Researcher: The target is a bacterial muconolactone isomerase domain-containing protein.

Target sequence: MNPFMVVCTFKPGTDMAQVGAVVADEQAKAKELQDAGRLTGIHLAIPRGTVFLQVAASDEAAAQATVMELPMSQFWDVDIFPLVLPAH

Starting minibinder sequence: SPRNQAIRLIRELAEVNSEMADDLYELVDQLEGAADNDSPATRAVFRRVGEGLYRLARRHHSAGAYALYLFVRDYLNQ

The predicted pose of the binder on its target:
Amino acid sequence: MNPFMVVCTFKPGTDMAQVGAVVADEQAKAKELQDAGRLTGIHLAIPRGTVFLQVAASDEAAAQATVMELPMSQFWDVDIFPLVLPAH
Amino acid sequence: SPRNQAIRLIRELAEVNSEMADDLYELVDQLEGAADNDSPATRAVFRRVGEGLYRLARRHHSAGAYALYLFVRDYLNQ
Repeated sequence: MNPFMVVCTFKPGTDMAQVGAVVADEQAKAKELQDAGRLTGIHLAIPRGTVFLQVAASDEAAAQATVMELPMSQFWDVDIFPLVLPAH
Repeated sequence: SPRNQAIRLIRELAEVNSEMADDLYELVDQLEGAADNDSPATRAVFRRVGEGLYRLARRHHSAGAYALYLFVRDYLNQ
């Protein structure tokens, strides 16, 4: 498993009522991915509202697939960065 | 209606997030006490609830609470 940082920003013109409608499902899926060790960090940068996800996956395509399991991903532009983390 | 939609969405998050549940239900209580209309008094309640959601998003690093804050903010900007 390799570490990735995924930078998520809402697409311009996103209807926040539609986002609100998936928030509970998003919370539940995020917990599932965290419990599985696939989602290893969630960071919210405000006031910009950027979400930084730390993802553990076999490769970049798998990291993207993990992010796409999150209901909010339909509303995001995502950018994926492979990471080099300390051994400890 | 925006009020009833906000109540439903916040309650749904409270049901799946035990860390914030008490605080979220308190915001629901404020909305339930407001008239179901687009009045200045109801908008003042929305402003206070939005501030609460923003604080919870910061405190708990919650993208969900932040998204609900954005929903409230968008309504207030209409």

Modeller: Every structure and outcome here is computed, with no experimental check.

Researcher: The first round combines p.Leu9Trp, p.Arg58Ala and p.Ala63Ile in the binder. What happens?

Modeller: Computed binding goes up, and this becomes the parent, the design that further edits build on. In helix 1, Leu9 touches target Gly20, while Trp9 also covers Ala17 and Ala21. In helix 4, Ala63 hardly reaches the target, but Ile63 packs against its Glu26, Ile42 and Val51. In helix 3, Ala58 gives up arginine's contact with target Ile46. Hydrogen bonding to target Gln27 shifts from binder Asn17 to Ser62 and the Gly64 backbone. Fuller packing probably helps, though this round cannot separate the edits.

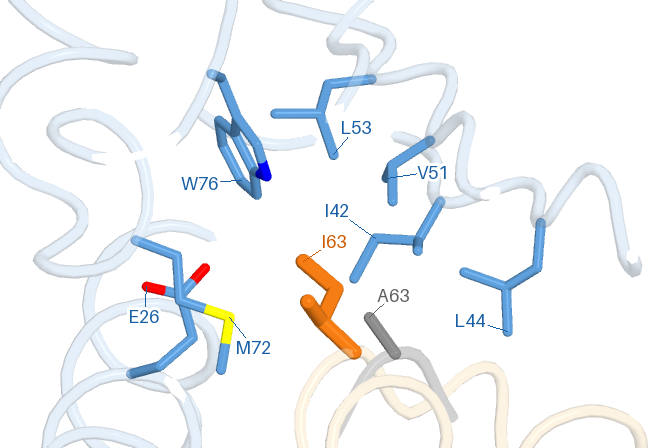
Edit p.Ala63Ile, with the old side chain gray, the new one orange and target residues, including Glu26, Ile42 and Val51, blue. The close-ups each come from a single predicted structure, whose polar contacts are dashed; the text follows the consensus of the predictions, so the two can differ.

Researcher: What about p.Val16Asn, in helix 1?

Modeller: It is predicted to bind more weakly, so the parent stays. Valine rests on target Ala24 and Gln27, which asparagine only grazes, and binder Gly64 loses its hydrogen bond. A nonpolar side chain seems to suit this spot.

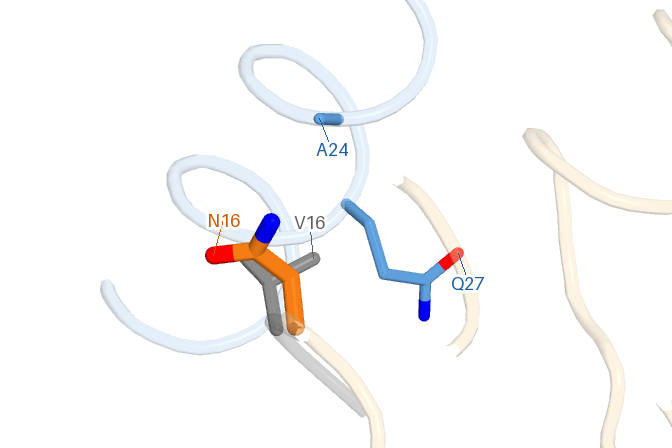
Edit p.Val16Asn beside target Ala24 and Gln27.

Researcher: And p.Tyr66Phe, in helix 4?

Modeller: This variant is predicted to bind more tightly and becomes the parent. Tyrosine hydrogen-bonds to the backbone of target Ala45, Gly49 and Thr50. Phenylalanine loses those bonds but still packs against target Leu44, Ile46, Gly49 and Val51. Perhaps the bonds do not repay the cost of taking the hydroxyl out of water.

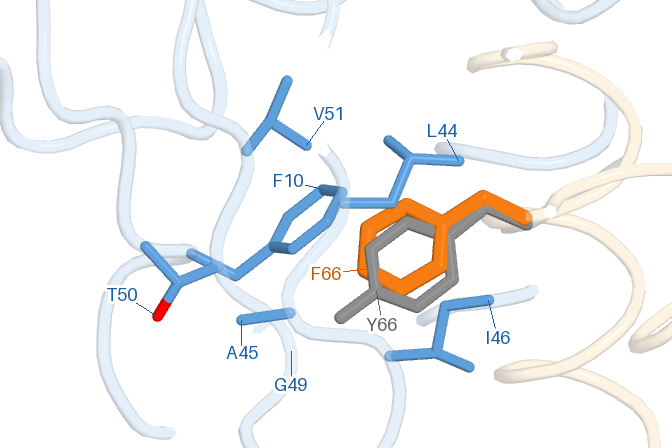
Edit p.Tyr66Phe among target Leu44, Ile46, Gly49, Thr50 and Val51.

Researcher: How does the loop edit p.Ser62Gln fare?

Modeller: Computed binding drops sharply. Serine hydrogen-bonds to target Gln27, while glutamine merely brushes it, and binder Gly64 loses its bond too. The longer side chain probably cannot match that geometry.

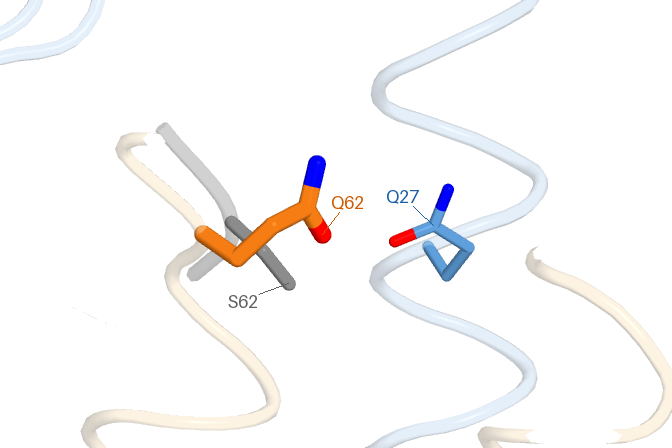
Edit p.Ser62Gln next to target Gln27.

Researcher: What of p.Tyr54Ile, p.Ile63Phe and p.Arg73Val together?

Modeller: That design is predicted to bind much more weakly. Position 54, in helix 3, still touches target Ile46, and Phe63 reaches further, to target Ala30 and Leu53. However, Val73 loses arginine's hydrogen bond to the target Pro47 backbone, and binder Tyr69 leaves target Ile46. The lost bond or crowding by the ring could be responsible, but neither is isolated.

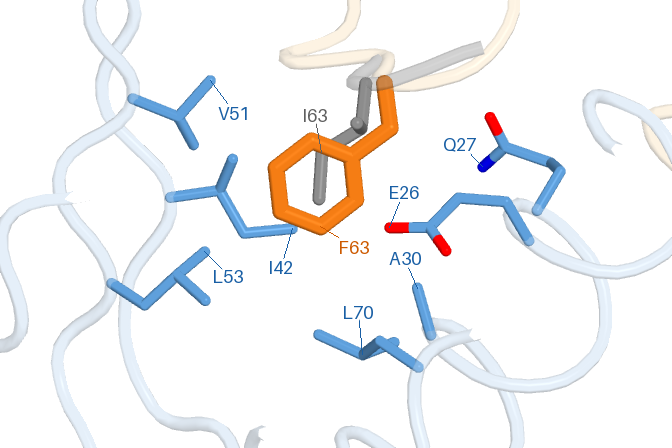
Edit p.Ile63Phe among target Glu26, Ala30, Ile42, Val51 and Leu53.

Researcher: What does p.Phe71Asp do in helix 4?

Modeller: Computed binding goes far down. Phenylalanine lies against target Met16 and Ala17. With aspartate, the binder sits differently and forms a salt bridge to target Arg48, which apparently cannot replace the nonpolar packing.

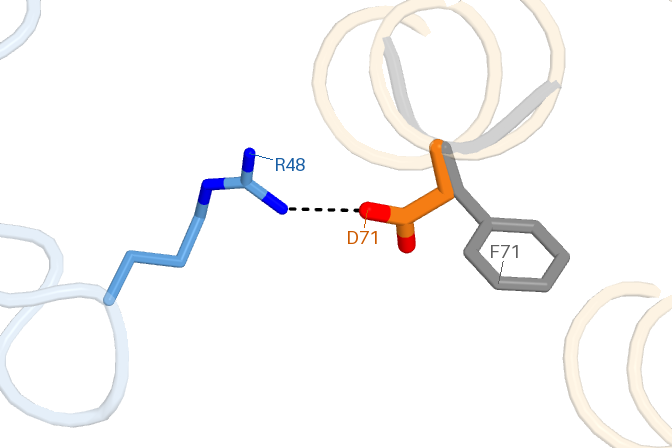
Edit p.Phe71Asp near target Arg48, with the old binder laid onto the new pose.

Researcher: And p.Leu68Ser, in the same helix?

Modeller: It is predicted to bind far more weakly. Leucine packs against Val23 on a target helix, and the small, polar serine scarcely reaches it, suggesting that this hydrophobic contact matters.

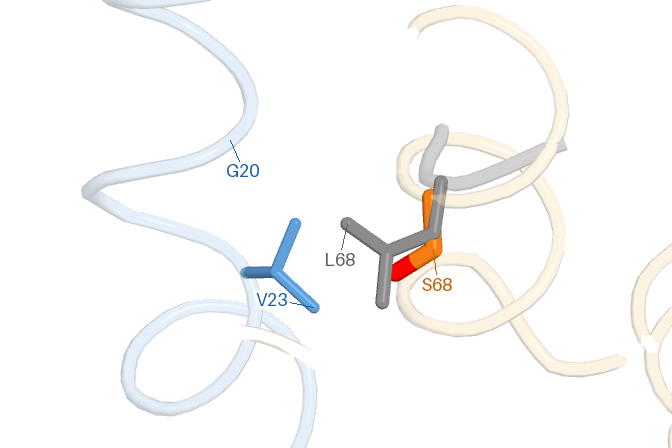
Edit p.Leu68Ser facing target Gly20 and Val23.

Researcher: What about p.Leu68Lys?

Modeller: Computed binding again falls steeply from the parent's. No reliable placement emerges, so lysine's contacts are unknown. Together with serine, it suggests that target Val23 needs a nonpolar partner and that length alone is insufficient.

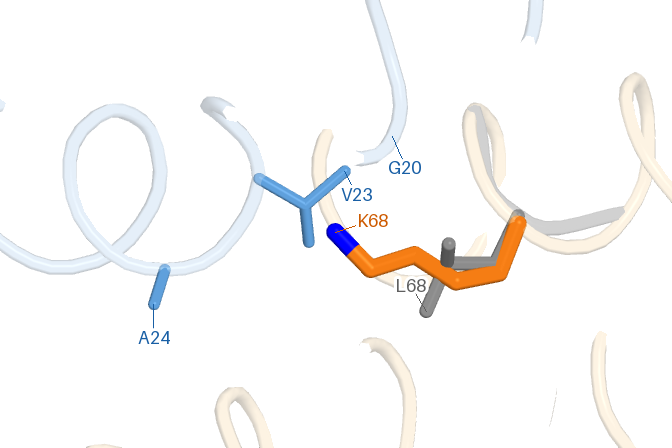
Edit p.Leu68Lys near target Gly20, Val23 and Ala24, with the variant laid onto the parent's pose.

Researcher: How does p.Leu70Ala compare?

Modeller: Computed binding goes down. From helix 4, leucine reaches target Phe10, Met16 and Gly49, whereas alanine only skims Met16. The shorter side chain probably leaves this greasy patch poorly covered.

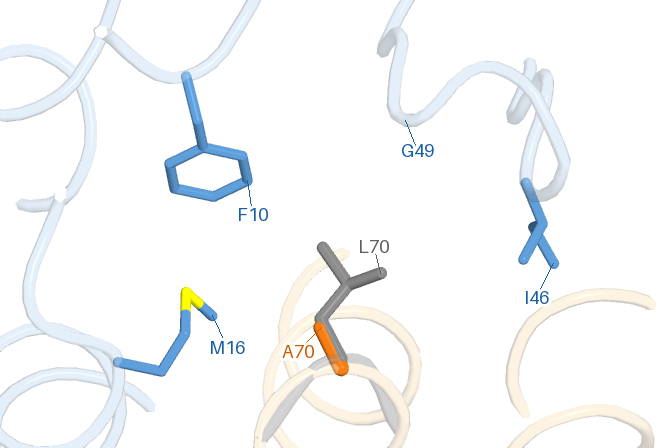
Edit p.Leu70Ala beside target Phe10, Met16, Ile46 and Gly49.

Researcher: What happens with p.Gly64Met, early in helix 4?

Modeller: The variant is predicted to bind much more weakly. Methionine adds packing against target Val23, Glu26 and Gln27, but the hydrogen bonds to Gln27 from the position 64 backbone and binder Ser62 both vanish. A side chain here likely prevents the close approach they need.

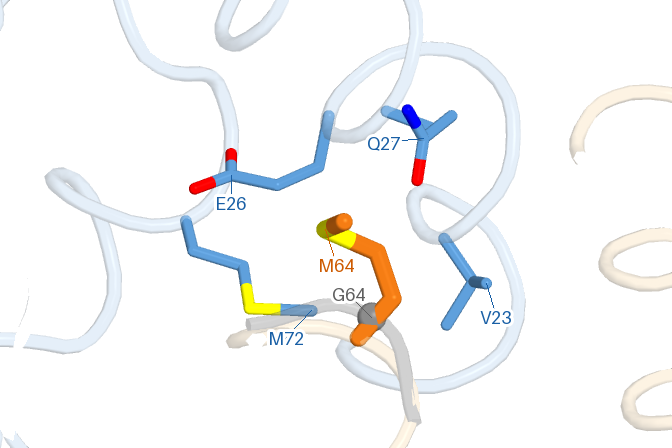
Edit p.Gly64Met among target Val23, Glu26, Gln27 and Met72.

Researcher: And a round combining p.Asn17Leu, p.His61Leu and p.Gly64Leu?

Modeller: Computed binding goes down greatly, and the binder's placement becomes uncertain. In the parent's loops, Asn17 lightly touches target Gln27, and His61 packs against target Ile42 and hydrogen-bonds to its backbone, which a leucine side chain cannot do. Bulk at position 64 is also suspect, given the methionine result, but the effects are mixed together.

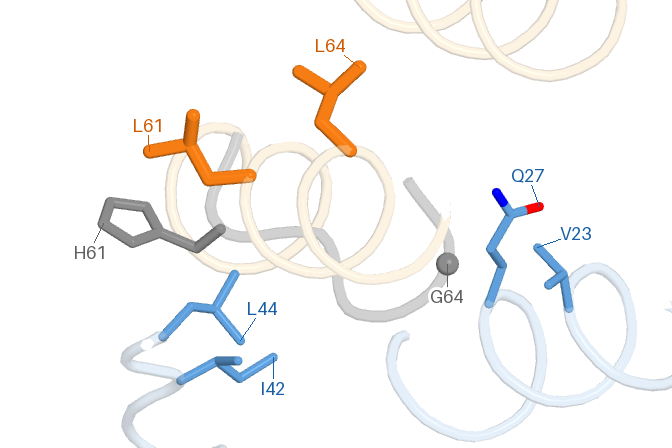
Edits p.His61Leu and p.Gly64Leu near target Val23, Gln27, Ile42 and Leu44.

Researcher: What about p.Phe66Val, p.Tyr69Ser and p.Phe71Arg?

Modeller: The combination is predicted to bind far more weakly, with no dependable pose. In the parent, Phe66 lies on the target's strands, Tyr69 on target Ile46, and Phe71 on target Met16 and Ala17. Removing these rings together plausibly strips helix 4 of much of its packing surface.

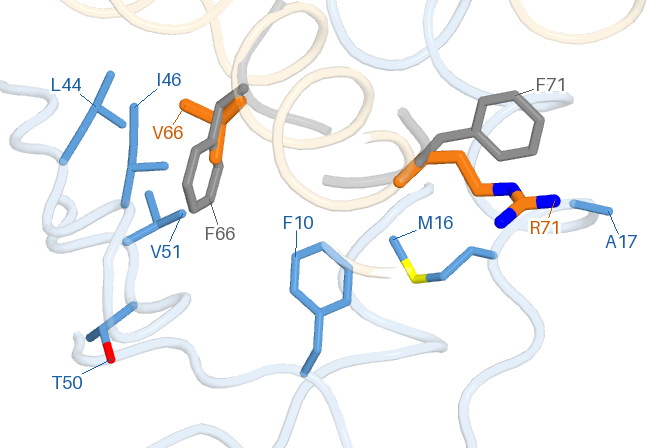
Edits p.Phe66Val and p.Phe71Arg with target Met16, Ala17, Leu44, Ile46 and Val51.

Researcher: How does p.Asn17Asp fare?

Modeller: Computed binding goes up, making this the parent. Where asparagine only grazes target Gln27, aspartate hydrogen-bonds to it. The similarly sized carboxylate is a stronger acceptor for glutamine's amide, which may explain the gain.

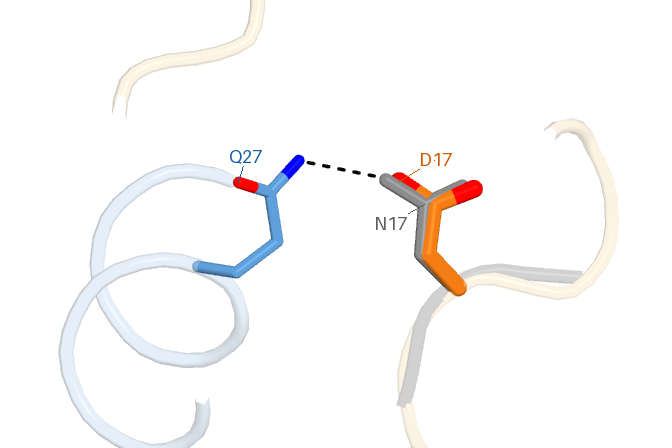
Edit p.Asn17Asp beside target Gln27.

Researcher: What does p.Gly64Ile do?

Modeller: It is predicted to bind much more weakly and cannot be placed with confidence. Glycine's backbone bonds to target Gln27, and isoleucine, like methionine and possibly leucine, seems too bulky for that close fit.

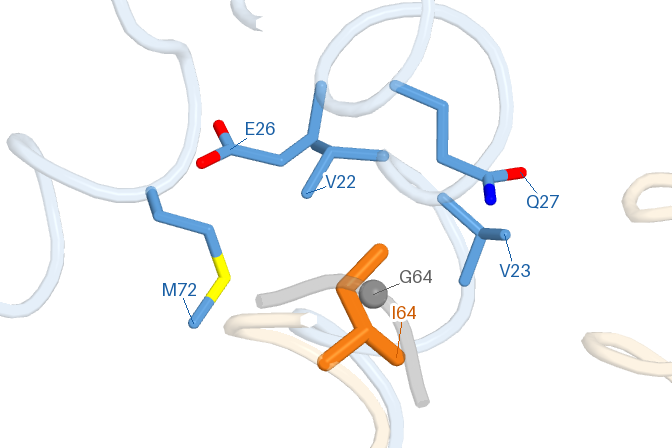
Edit p.Gly64Ile near target Val23, Glu26, Gln27 and Met72.

Researcher: And p.Tyr54Leu, p.Ile63Ala and p.Ala67Tyr together?

Modeller: Computed binding falls a long way, and the pose changes. Position 54 loses target Ile46. Position 63 leaves target Glu26, Ile42, Val51 and Met72 for Phe10 and Gly49. In helix 4, Ala67 touches target Met72, whereas Tyr67 meets target Phe10, Leu44, Gly49 and Val51. Redistributing bulk may spoil the fit, though no single edit can be blamed.

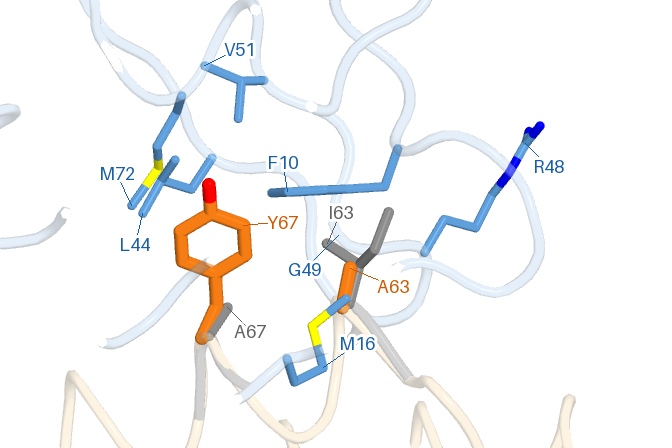
Edits p.Ile63Ala and p.Ala67Tyr near target Phe10, Leu44, Gly49 and Val51, with the old binder laid onto the new pose.

Researcher: What about p.Leu13His, in helix 1?

Modeller: The design is predicted to bind far more weakly. Histidine touches target Val23 and Gln27 as leucine does, although binder Val16 loses contact with Gln27. The contacts do not explain so large a drop, but burying a polar ring may be costly.

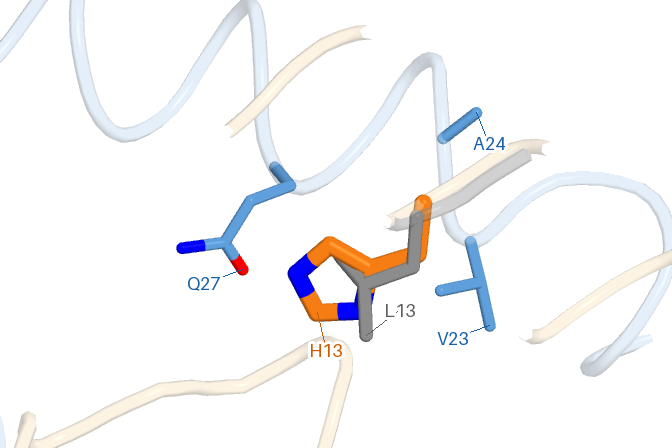
Edit p.Leu13His facing target Val23, Ala24 and Gln27.

Researcher: And p.Trp9Met?

Modeller: Computed binding goes down. Tryptophan spans target Ala17, Gly20 and Ala21, while methionine keeps only Gly20, as the starting leucine does. These small residues probably form a flat patch that suits a broad ring.

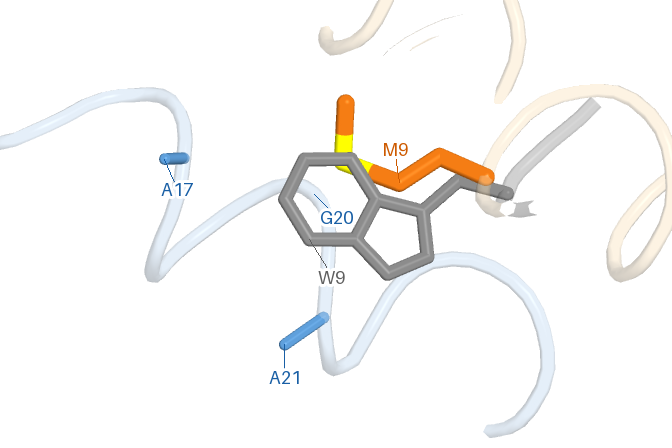
Edit p.Trp9Met over target Ala17, Gly20 and Ala21.

Researcher: Which design ranks highest overall?

Modeller: The one carrying p.Leu9Trp, p.Asn17Asp, p.Arg58Ala, p.Ala63Ile and p.Tyr66Phe. It is predicted to bind much more tightly than the start, with a confidently modelled interface.

Its sequence: SPRNQAIRWIRELAEVDSEMADDLYELVDQLEGAADNDSPATRAVFRRVGEGLYRLAARHHSIGAFALYLFVRDYLNQ

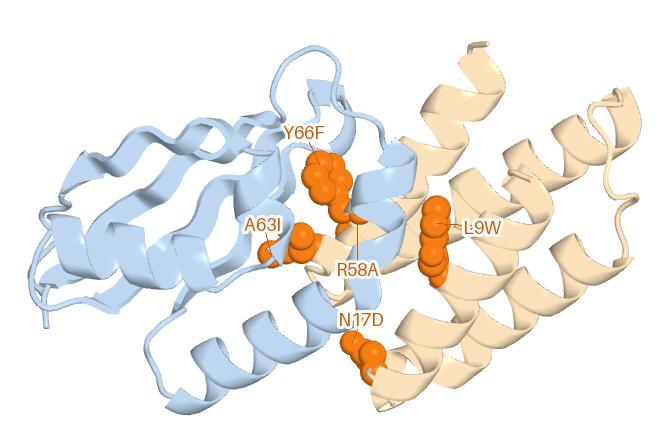
The whole final complex, with the target pale blue, the binder pale orange and side chains that differ from the start as orange spheres.

Researcher: What does this target want from a binder?

Modeller: The predictions favor nonpolar packing from binder helices 1 and 4, plus hydrogen bonds to target Gln27. Helix 1 does best with a broad ring at 9 and aliphatic side chains at 13 and 16, lying along the target's helical surface. On helix 4, they favor phenylalanine over tyrosine at 66, against the target's strands, and large hydrophobic residues at 68, 70 and 71, against target Val23, Phe10 and Met16. Binder Ile63 fits this pattern, though it only ever changes alongside other edits. Target Gln27 is best served by the binder's short, polar Asp17 and Ser62 and the backbone of Gly64. The predictions argue against bulk at binder position 64, a longer side chain at 62, a smaller one at 9 or 70, and polar or charged residues at 13, 16, 68 or 71.